# Interface chemistry of a minibinder against a DUF3788 protein

The target is a bacterial DUF3788 domain-containing protein.

Target sequence: MIDIQNKNSSPSLDEIVEYIRNPVFLEFCEDVKIKFNAKEQLDFSSCSWEYGWNVKFKKSGKNLCTIYPREEYFTVLIVVGKKQKEAVEDILSDCSDRIKDVYHQTKEGNGQKWLMIDLEDKDKTYEDVLRLINIRKN

Starting minibinder: MTAEEISEELQRSAQRIRDEGGSEEEQQAMFAAFARLFRENGIDDESDEADDAFWIAVQILQQ

A model of the two together, with the target as the first chain:
């Protein structure tokens, strides 16, 4: 079993899949890679709120999302910047209640929102997260 | 200043505002001041480093 809080032991994506123990995570990673032609990157965070290894997906140098591994679920961080705010708000009424709640409860800093969305199942929230990533890409 | 030094100062400022019950206006003024501080030190305030610092400050204000 990997220790995702050990900076000196960089995991593989497969080891993170084993850590999470939820097949939805691998499906999500493949969806992001395929839909957005994104590249995965393992990153270590020294931040006390999210200490440890995480998975970033990037396209053309832009971070599309960051995934924090959990046991049996995962948290997707999506930054809604100044340029994306209008587009995100335009689709918000059609998003799941979970997405609406996260968006409205997330405090804005420096004109941006850091949406932290827990995914466990391949449901409407899962699909809406992919819609948000698509907006972030642009 | 380094991005790390700016981030630490931002964290201290956020903690003071939270502890004192600072208004939304004070919070946004802090964000603007630190965005300027990043830029004055040659750091894009929308870079990954600055994003991480602002995200931490938001977490502090929300706890």
């Amino acid at each position: 079993m990997i220790d995702i809080q050990n900076k000196n032991s960089s995991p593989s994506l497969d080891e993170i899949v084993e850590y999470i123990r939820n097949p939805v995570f691998l499906e999500f990673c493949e969806d992001v890679k395929i839909k957005f032609n994104a590249k995965e990157q393992l990153d270590f965070s020294s931040c006390s709120w999210e200490y440890g290894w995480n998975v970033k997906f990037k396209k053309s140098g832009k971070n599309l999302c960051t995934i924090y591994p959990r046991e049996e679920y995962f948290t997707v961080l999506i930054v809604v910047g100044k340029k994306q705010k209008e587009a995100v708000e335009d689709i918000l009424s059609d998003c799941s209640d979970r997405i609406k709640d996260v968006y409205h409860q997330t405090k804005e800093g420096n004109g941006q929102k850091w949406l932290m969305i827990d995914l466990e199942d391949k449901d409407k929230t899962y699909e809406d997260v992919l819609r948000l990533i698509n907006i972030r890409k642009n | 200043m380094t991005a790390e030094e700016i981030s630490e100062e931002l964290q201290r400022s956020a903690q003071r505002i939270r502890d004192e019950g600072g208004s939304e206006e004070e919070q946004q003024a802090m964000f603007a001041a630190f965005a300027r501080l990043f830029r004055e030190n040659g750091i894009d305030d929308e870079s990954d480093e600055a994003d991480d610092a602002f995200w931490i400050a938001v977490q502090i204000l929300q706890q």

All structures and binding effects here are computed estimates that await experimental confirmation.

## Candidate 1

If D51Q, F54E and Q63S are made in the starting binder, predicted binding goes down. In this parent, D51 hydrogen-bonds to target Q112, F54 rests against target N110 and W114, and Q63 grazes target W49. The candidate cannot be placed reliably, so its contacts are unknown. A carboxylate is plausibly a poor substitute for a ring beside tryptophan.

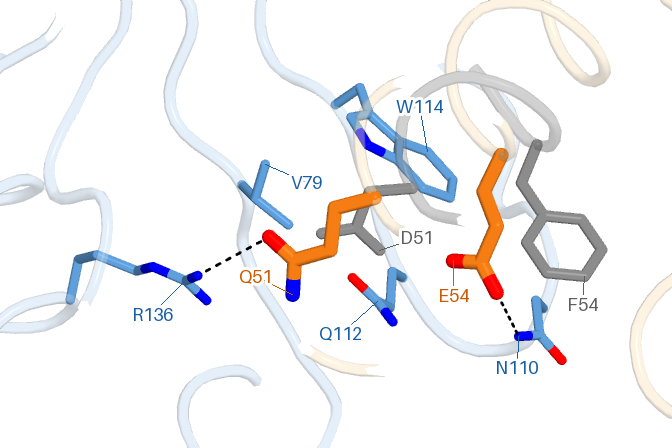
D51Q and F54E near target N110, Q112 and W114, with old side chains gray, new ones orange and target residues blue. Throughout, dashed lines are the polar contacts of just the one model drawn; the text counts only contacts that most of the models share.

## Candidate 2

With D51S and W55F, predicted affinity is far higher than the parent's. S51 hydrogen-bonds to target W114, where D51 reached Q112. F55 gives up the tryptophan's contacts with target C47, W49 and E50, keeps W114 and M116, and adds L77, suggesting that the smaller ring fits this hydrophobic patch better.

Elsewhere, binder D45 gains a salt bridge to target K82 and binder E46 meets target K82 and Q112, while binder Q62 loses its hydrogen bond to the target K107 backbone. Neither mutation can be credited alone, and both pass into the new parent.

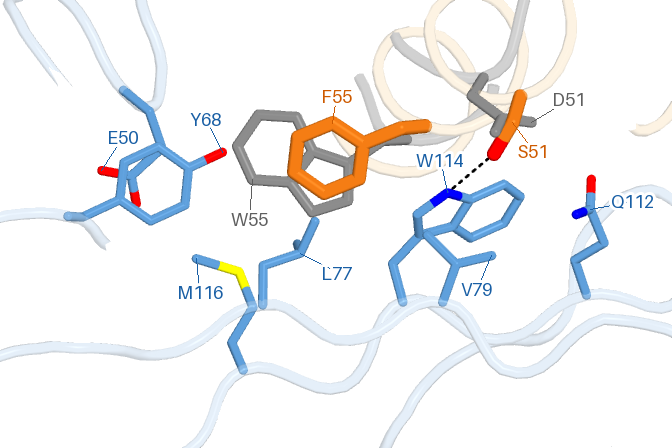
W55F and D51S near target L77, Q112, W114 and M116.

## Candidate 3

Carrying R12A, E26T and F54A, the modelled complex appears less stable than the parent's. Binder positions 12 and 26 have no lasting target contact before or after. A54 still touches target W114 but no longer reaches N110, making the missing ring the likeliest cause.

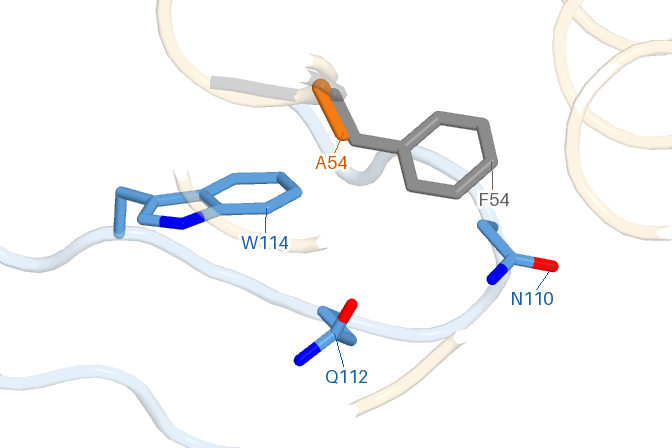
F54A beside target N110, Q112 and W114.

## Candidate 4

Predicted engagement of the target by the F54A and Q59R candidate wanes. R59 preserves the contact with target W49 and adds a salt bridge to target E50, while A54 again loses target N110. The new charge pair apparently cannot make up for the reduced packing.

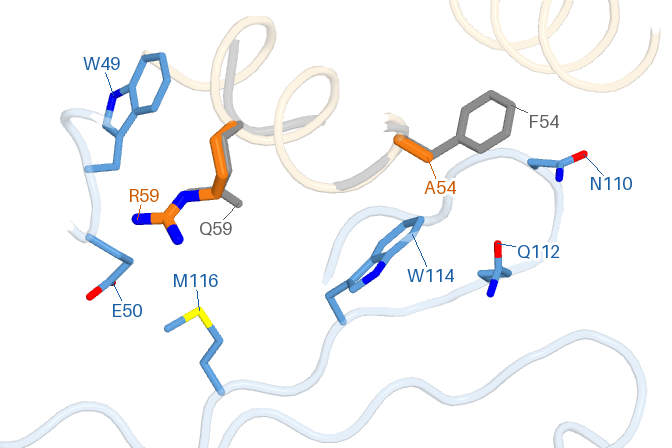
F54A and Q59R with target W49, E50, N110 and W114.

## Candidate 5

If we introduce A3V and Q62E, predicted binding holds about steady, and the parent is retained. Binder position 3 stays off the interface, and E62 lies against target K107 as the glutamine did. Binder E46 gains a salt bridge to target K82 but leaves Q112, changes that may offset each other.

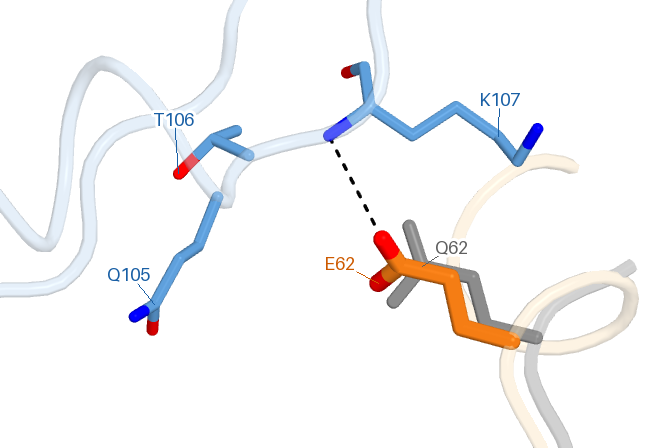
Q62E beside target Q105, T106 and K107.

## Candidate 6

What happens with F31K, F55T and Q63Y is that predicted binding falls sharply. In the parent, F31 covers target G109 and N110, F55 sits against target L77, W114 and M116, and Q63 brushes target W49. No dependable arrangement emerges for the candidate, but exchanging interfacial rings for a charged and a small polar side chain probably removes important packing.

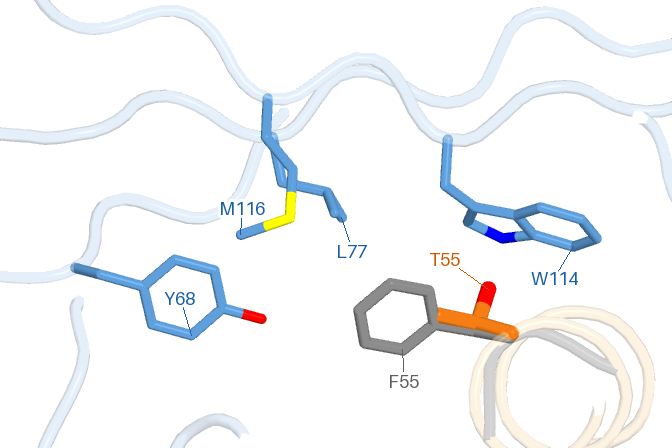
F55T laid onto the parent's pose, near target Y68, L77, W114 and M116.

## Candidate 7

Making Q27E and F54A sends predicted binding far down. E27 turns a hydrogen bond with target K107 into a salt bridge, but binder E24 loses its own bridge to that lysine, so the acids may be competing. A54 once more lacks the contact with target N110, which probably adds to the cost.

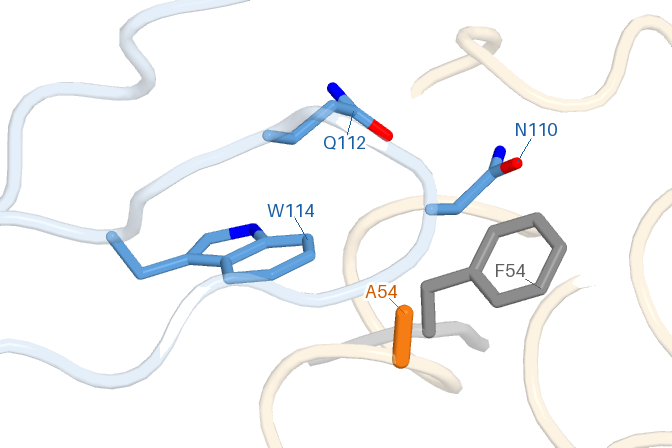
F54A with target N110, Q112 and W114.

## Candidate 8

The computed affinity of the F54A, I56V and Q62E candidate is lower than the parent's. V56 settles against target C47, where isoleucine only skimmed C47 and W49, and E62 stays against target K107. A54 loses target N110. The recurring decline with F54A among different companions points to that mutation.

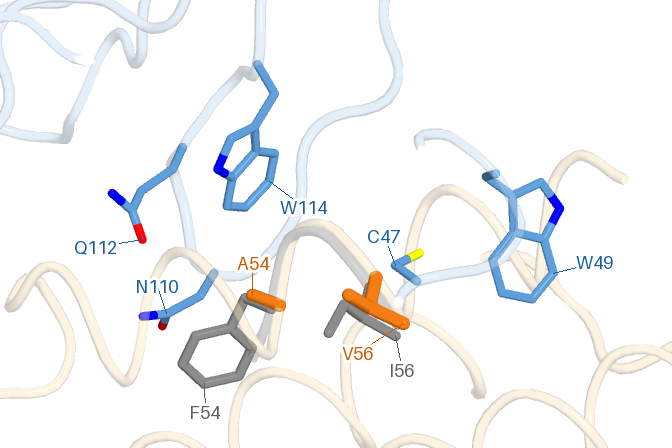
F54A and I56V near target C47, W49, N110 and W114.

## Candidate 9

With D48H and F54M, the predicted complex appears much less stable. Binder D48 lies against target N63, hydrogen-bonds to its backbone and forms a salt bridge with target R136; histidine keeps none of this. M54 retains contact with target N110 and W114, so the lost carboxylate is the more evident explanation, although methionine may contribute.

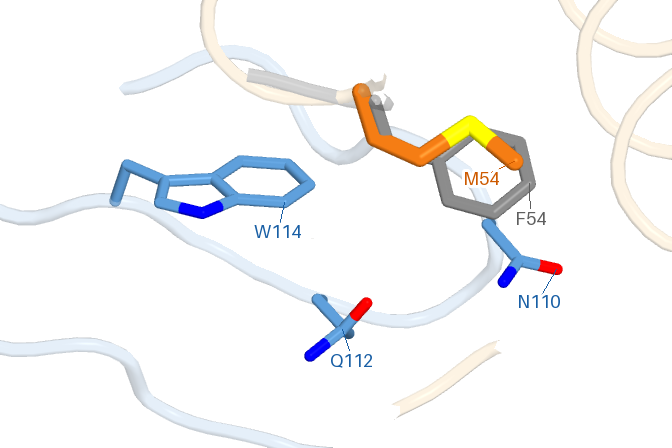
F54M beside target N110, Q112 and W114.

## Candidate 10

Engagement by the A35Y and Q63F candidate is predicted to weaken greatly. The parent's A35 and Q63 only graze target N110 and W49, respectively. Bulky rings might crowd these margins, but the candidate has no trustworthy placement, and the contacts leave the result unexplained.

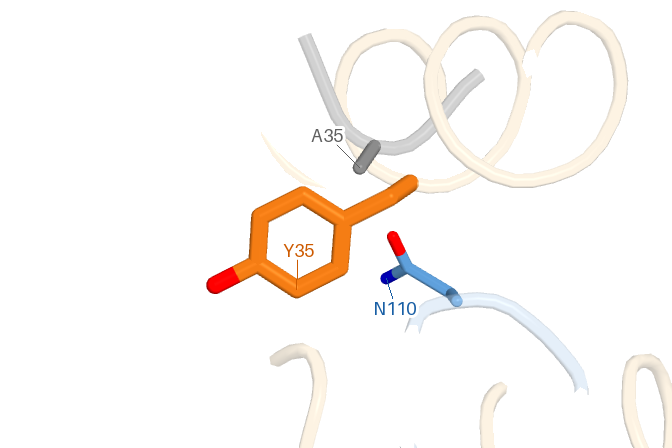
A35Y beside target N110.

## Candidate 11

If we introduce E9L, Q15R and F38Y, the prediction is tighter binding. None of these binder positions holds a steady target contact before or after, although binder I56 now rests more fully against target W49. The contacts do not directly explain the gain, which may reflect an adjustment of the binder's helices. All three mutations join the parent.

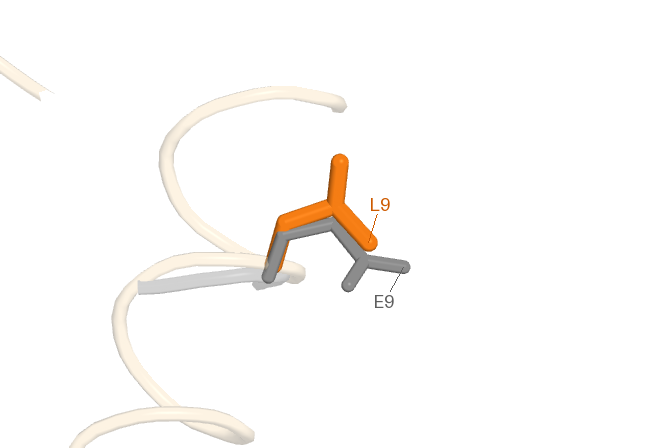
E9L, with no target residue near enough to be drawn.

## Candidate 12

Under E46W and F55V, computed binding drops steeply. The parent's E46 hydrogen-bonds to the target K82 backbone and lies against K82 and Q112, while its F55 covers target L77 and W114. The candidate's position is unresolved. Valine may be too short for the hydrophobic patch, and tryptophan may suit the polar loop contacts poorly.

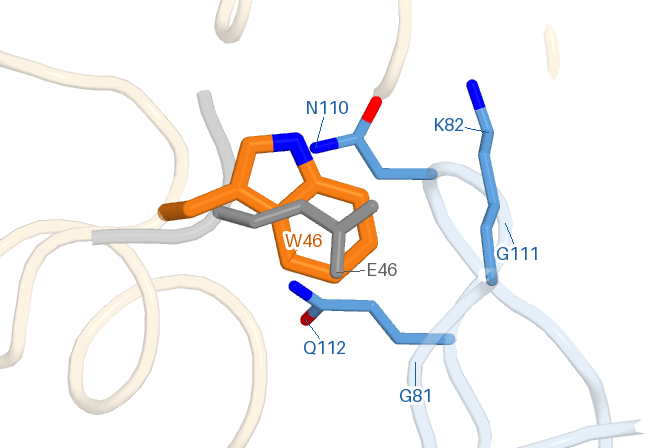
E46W near target K82, N110 and Q112.

## Candidate 13

If A32S, I56G and Q59M are made, predicted binding stays about level, and the parent is kept. Binder position 32 remains off the interface. G56 gives up isoleucine's packing against target C47 and W49, only brushing the latter, while M59 maintains glutamine's contact with W49. The side chain at position 56 thus seems dispensable in this combination.

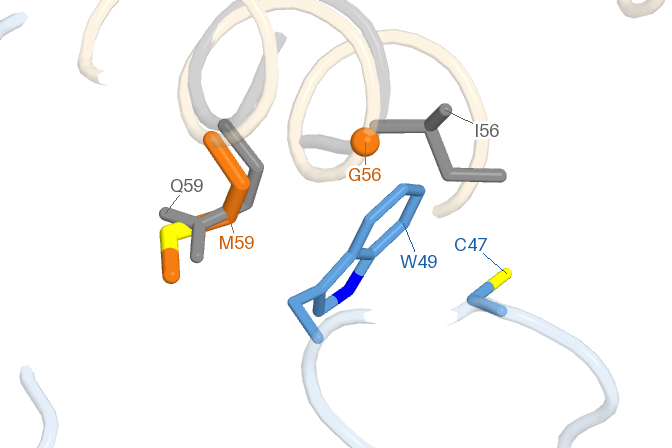
I56G and Q59M beside target C47 and W49.

## Candidate 14

For S51F, I56A and Q59R, expected affinity is far lower than the parent's. The original S51 hydrogen-bonds to target W114, I56 meets target C47 and W49, and Q59 also touches W49. No reliable bound structure is obtained. Since the binder tolerates glycine at 56 in candidate 13, suspicion falls mainly on F51, which adds bulk and removes the hydroxyl.

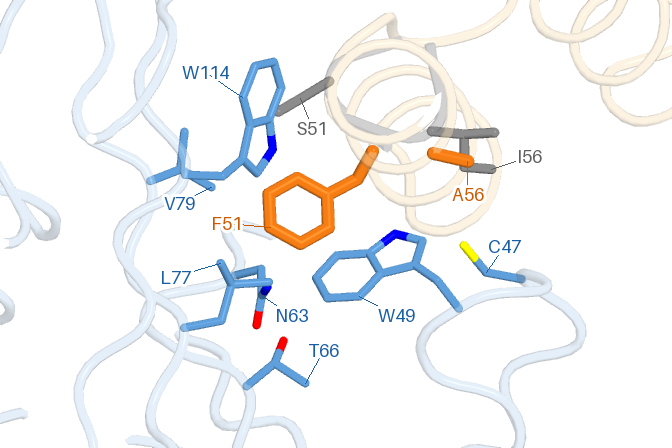
S51F and I56A near target C47, W49, V79 and W114.

## Candidate 15

Carrying E46H and V58Q, the modelled complex looks far less stable. H46 keeps target Q112 but shifts its backbone hydrogen bond from target K82 to N110, and binder D45 loses its salt bridge to K82. Q58 retains valine's contacts with target K107 and W114, though with a polar amide. Among other shifts, binder S51 gains a hydrogen bond to target Q112. Releasing K82 and adding polarity beside W114 could both be costly.

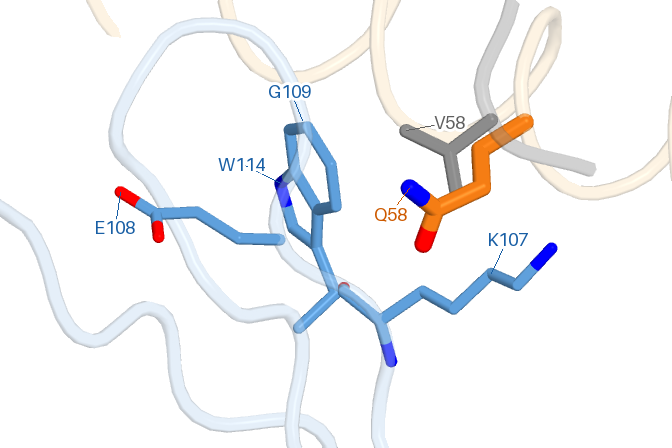
V58Q near target K107, E108, G109 and W114.

## Candidate 16

With E46D, D48S and I56L, predicted engagement fades markedly. The shorter D46 leaves target K82 and Q112 for a salt bridge with K83. S48 loses the bonds to target N63 and R136 and merely skims G61 and N63, while L56 preserves isoleucine's contacts. As in candidate 9, removing the acid at binder position 48 is a likely contributor.

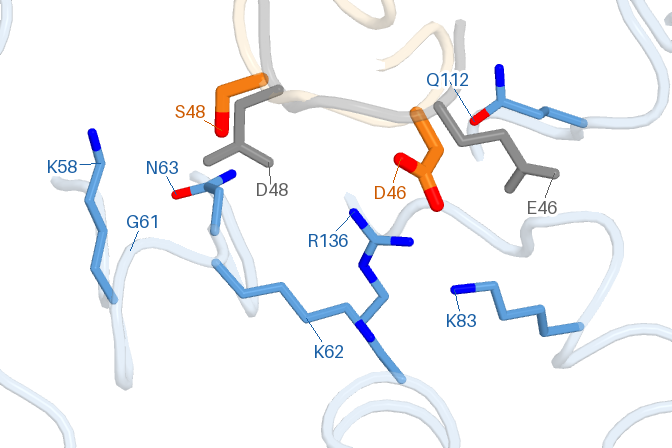
D48S and E46D near target N63, K83, Q112 and R136.

## Candidate 17

Introducing D45L, S51Y and Q59L gives much looser predicted binding. L45 forfeits the salt bridge to target K82 and the hydrogen bond to N110, while L59 stays on target W49. Y51 hydrogen-bonds to target N63 instead of W114 and presses against N63, L77, V79 and W114. The binder shifts, its E46 moving from target K82 to R136, so the tyrosine's added contacts may come at the price of the parent's alignment.

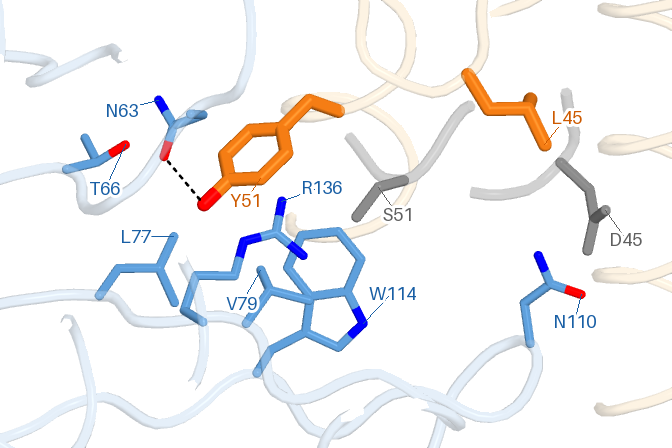
S51Y and D45L near target N63, L77, V79, N110 and W114.

## Candidate 18

What happens with F55H and Q59K is that predicted binding stays about the same, and neither is carried forward. H55 meets target L77 and W114 as phenylalanine did, and K59 keeps the contact with target W49. A flat ring of similar size appears sufficient at binder position 55.

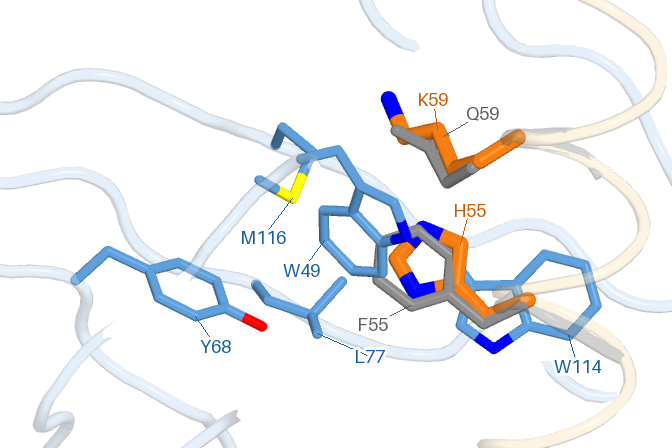
F55H and Q59K near target W49, L77 and W114.

## What the target wants from a binder

The best design is candidate 11, which carries D51S, W55F, E9L, Q15R and F38Y. It has a confidently modelled interface and is predicted to bind far better than the start.

Final sequence: MTAEEISELLQRSARRIRDEGGSEEEQQAMFAAFARLYRENGIDDESDEASDAFFIAVQILQQ

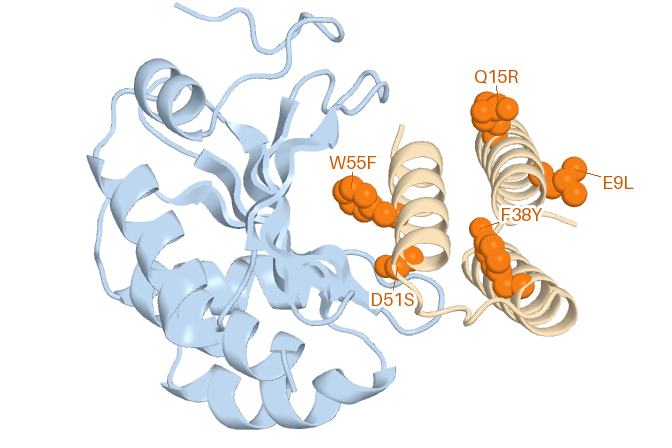
The final complex, with the target pale blue, the binder pale orange and side chains that differ from the start as orange spheres.

The predictions favor close packing around target W114: a small hydrogen-bonding serine at binder position 51, phenylalanine at 54, a compact ring such as phenylalanine or histidine at 55, and nonpolar valine at 58. Around this patch they favor acids facing the target's basic residues, with binder D45 and E46 at target K82, binder D48 at target R136 and N63, and binder E24, alongside neutral Q27, at target K107. Binder F31 covers target G109 and N110, while binder positions 56, 59 and 62 appear more permissive.

Because the mutations come in groups, these individual preferences are inferences. Together they argue against bulk at binder position 51, removing the rings at 54 or 55, replacing the acids at 45, 46 or 48, and trading established contacts for a new salt bridge.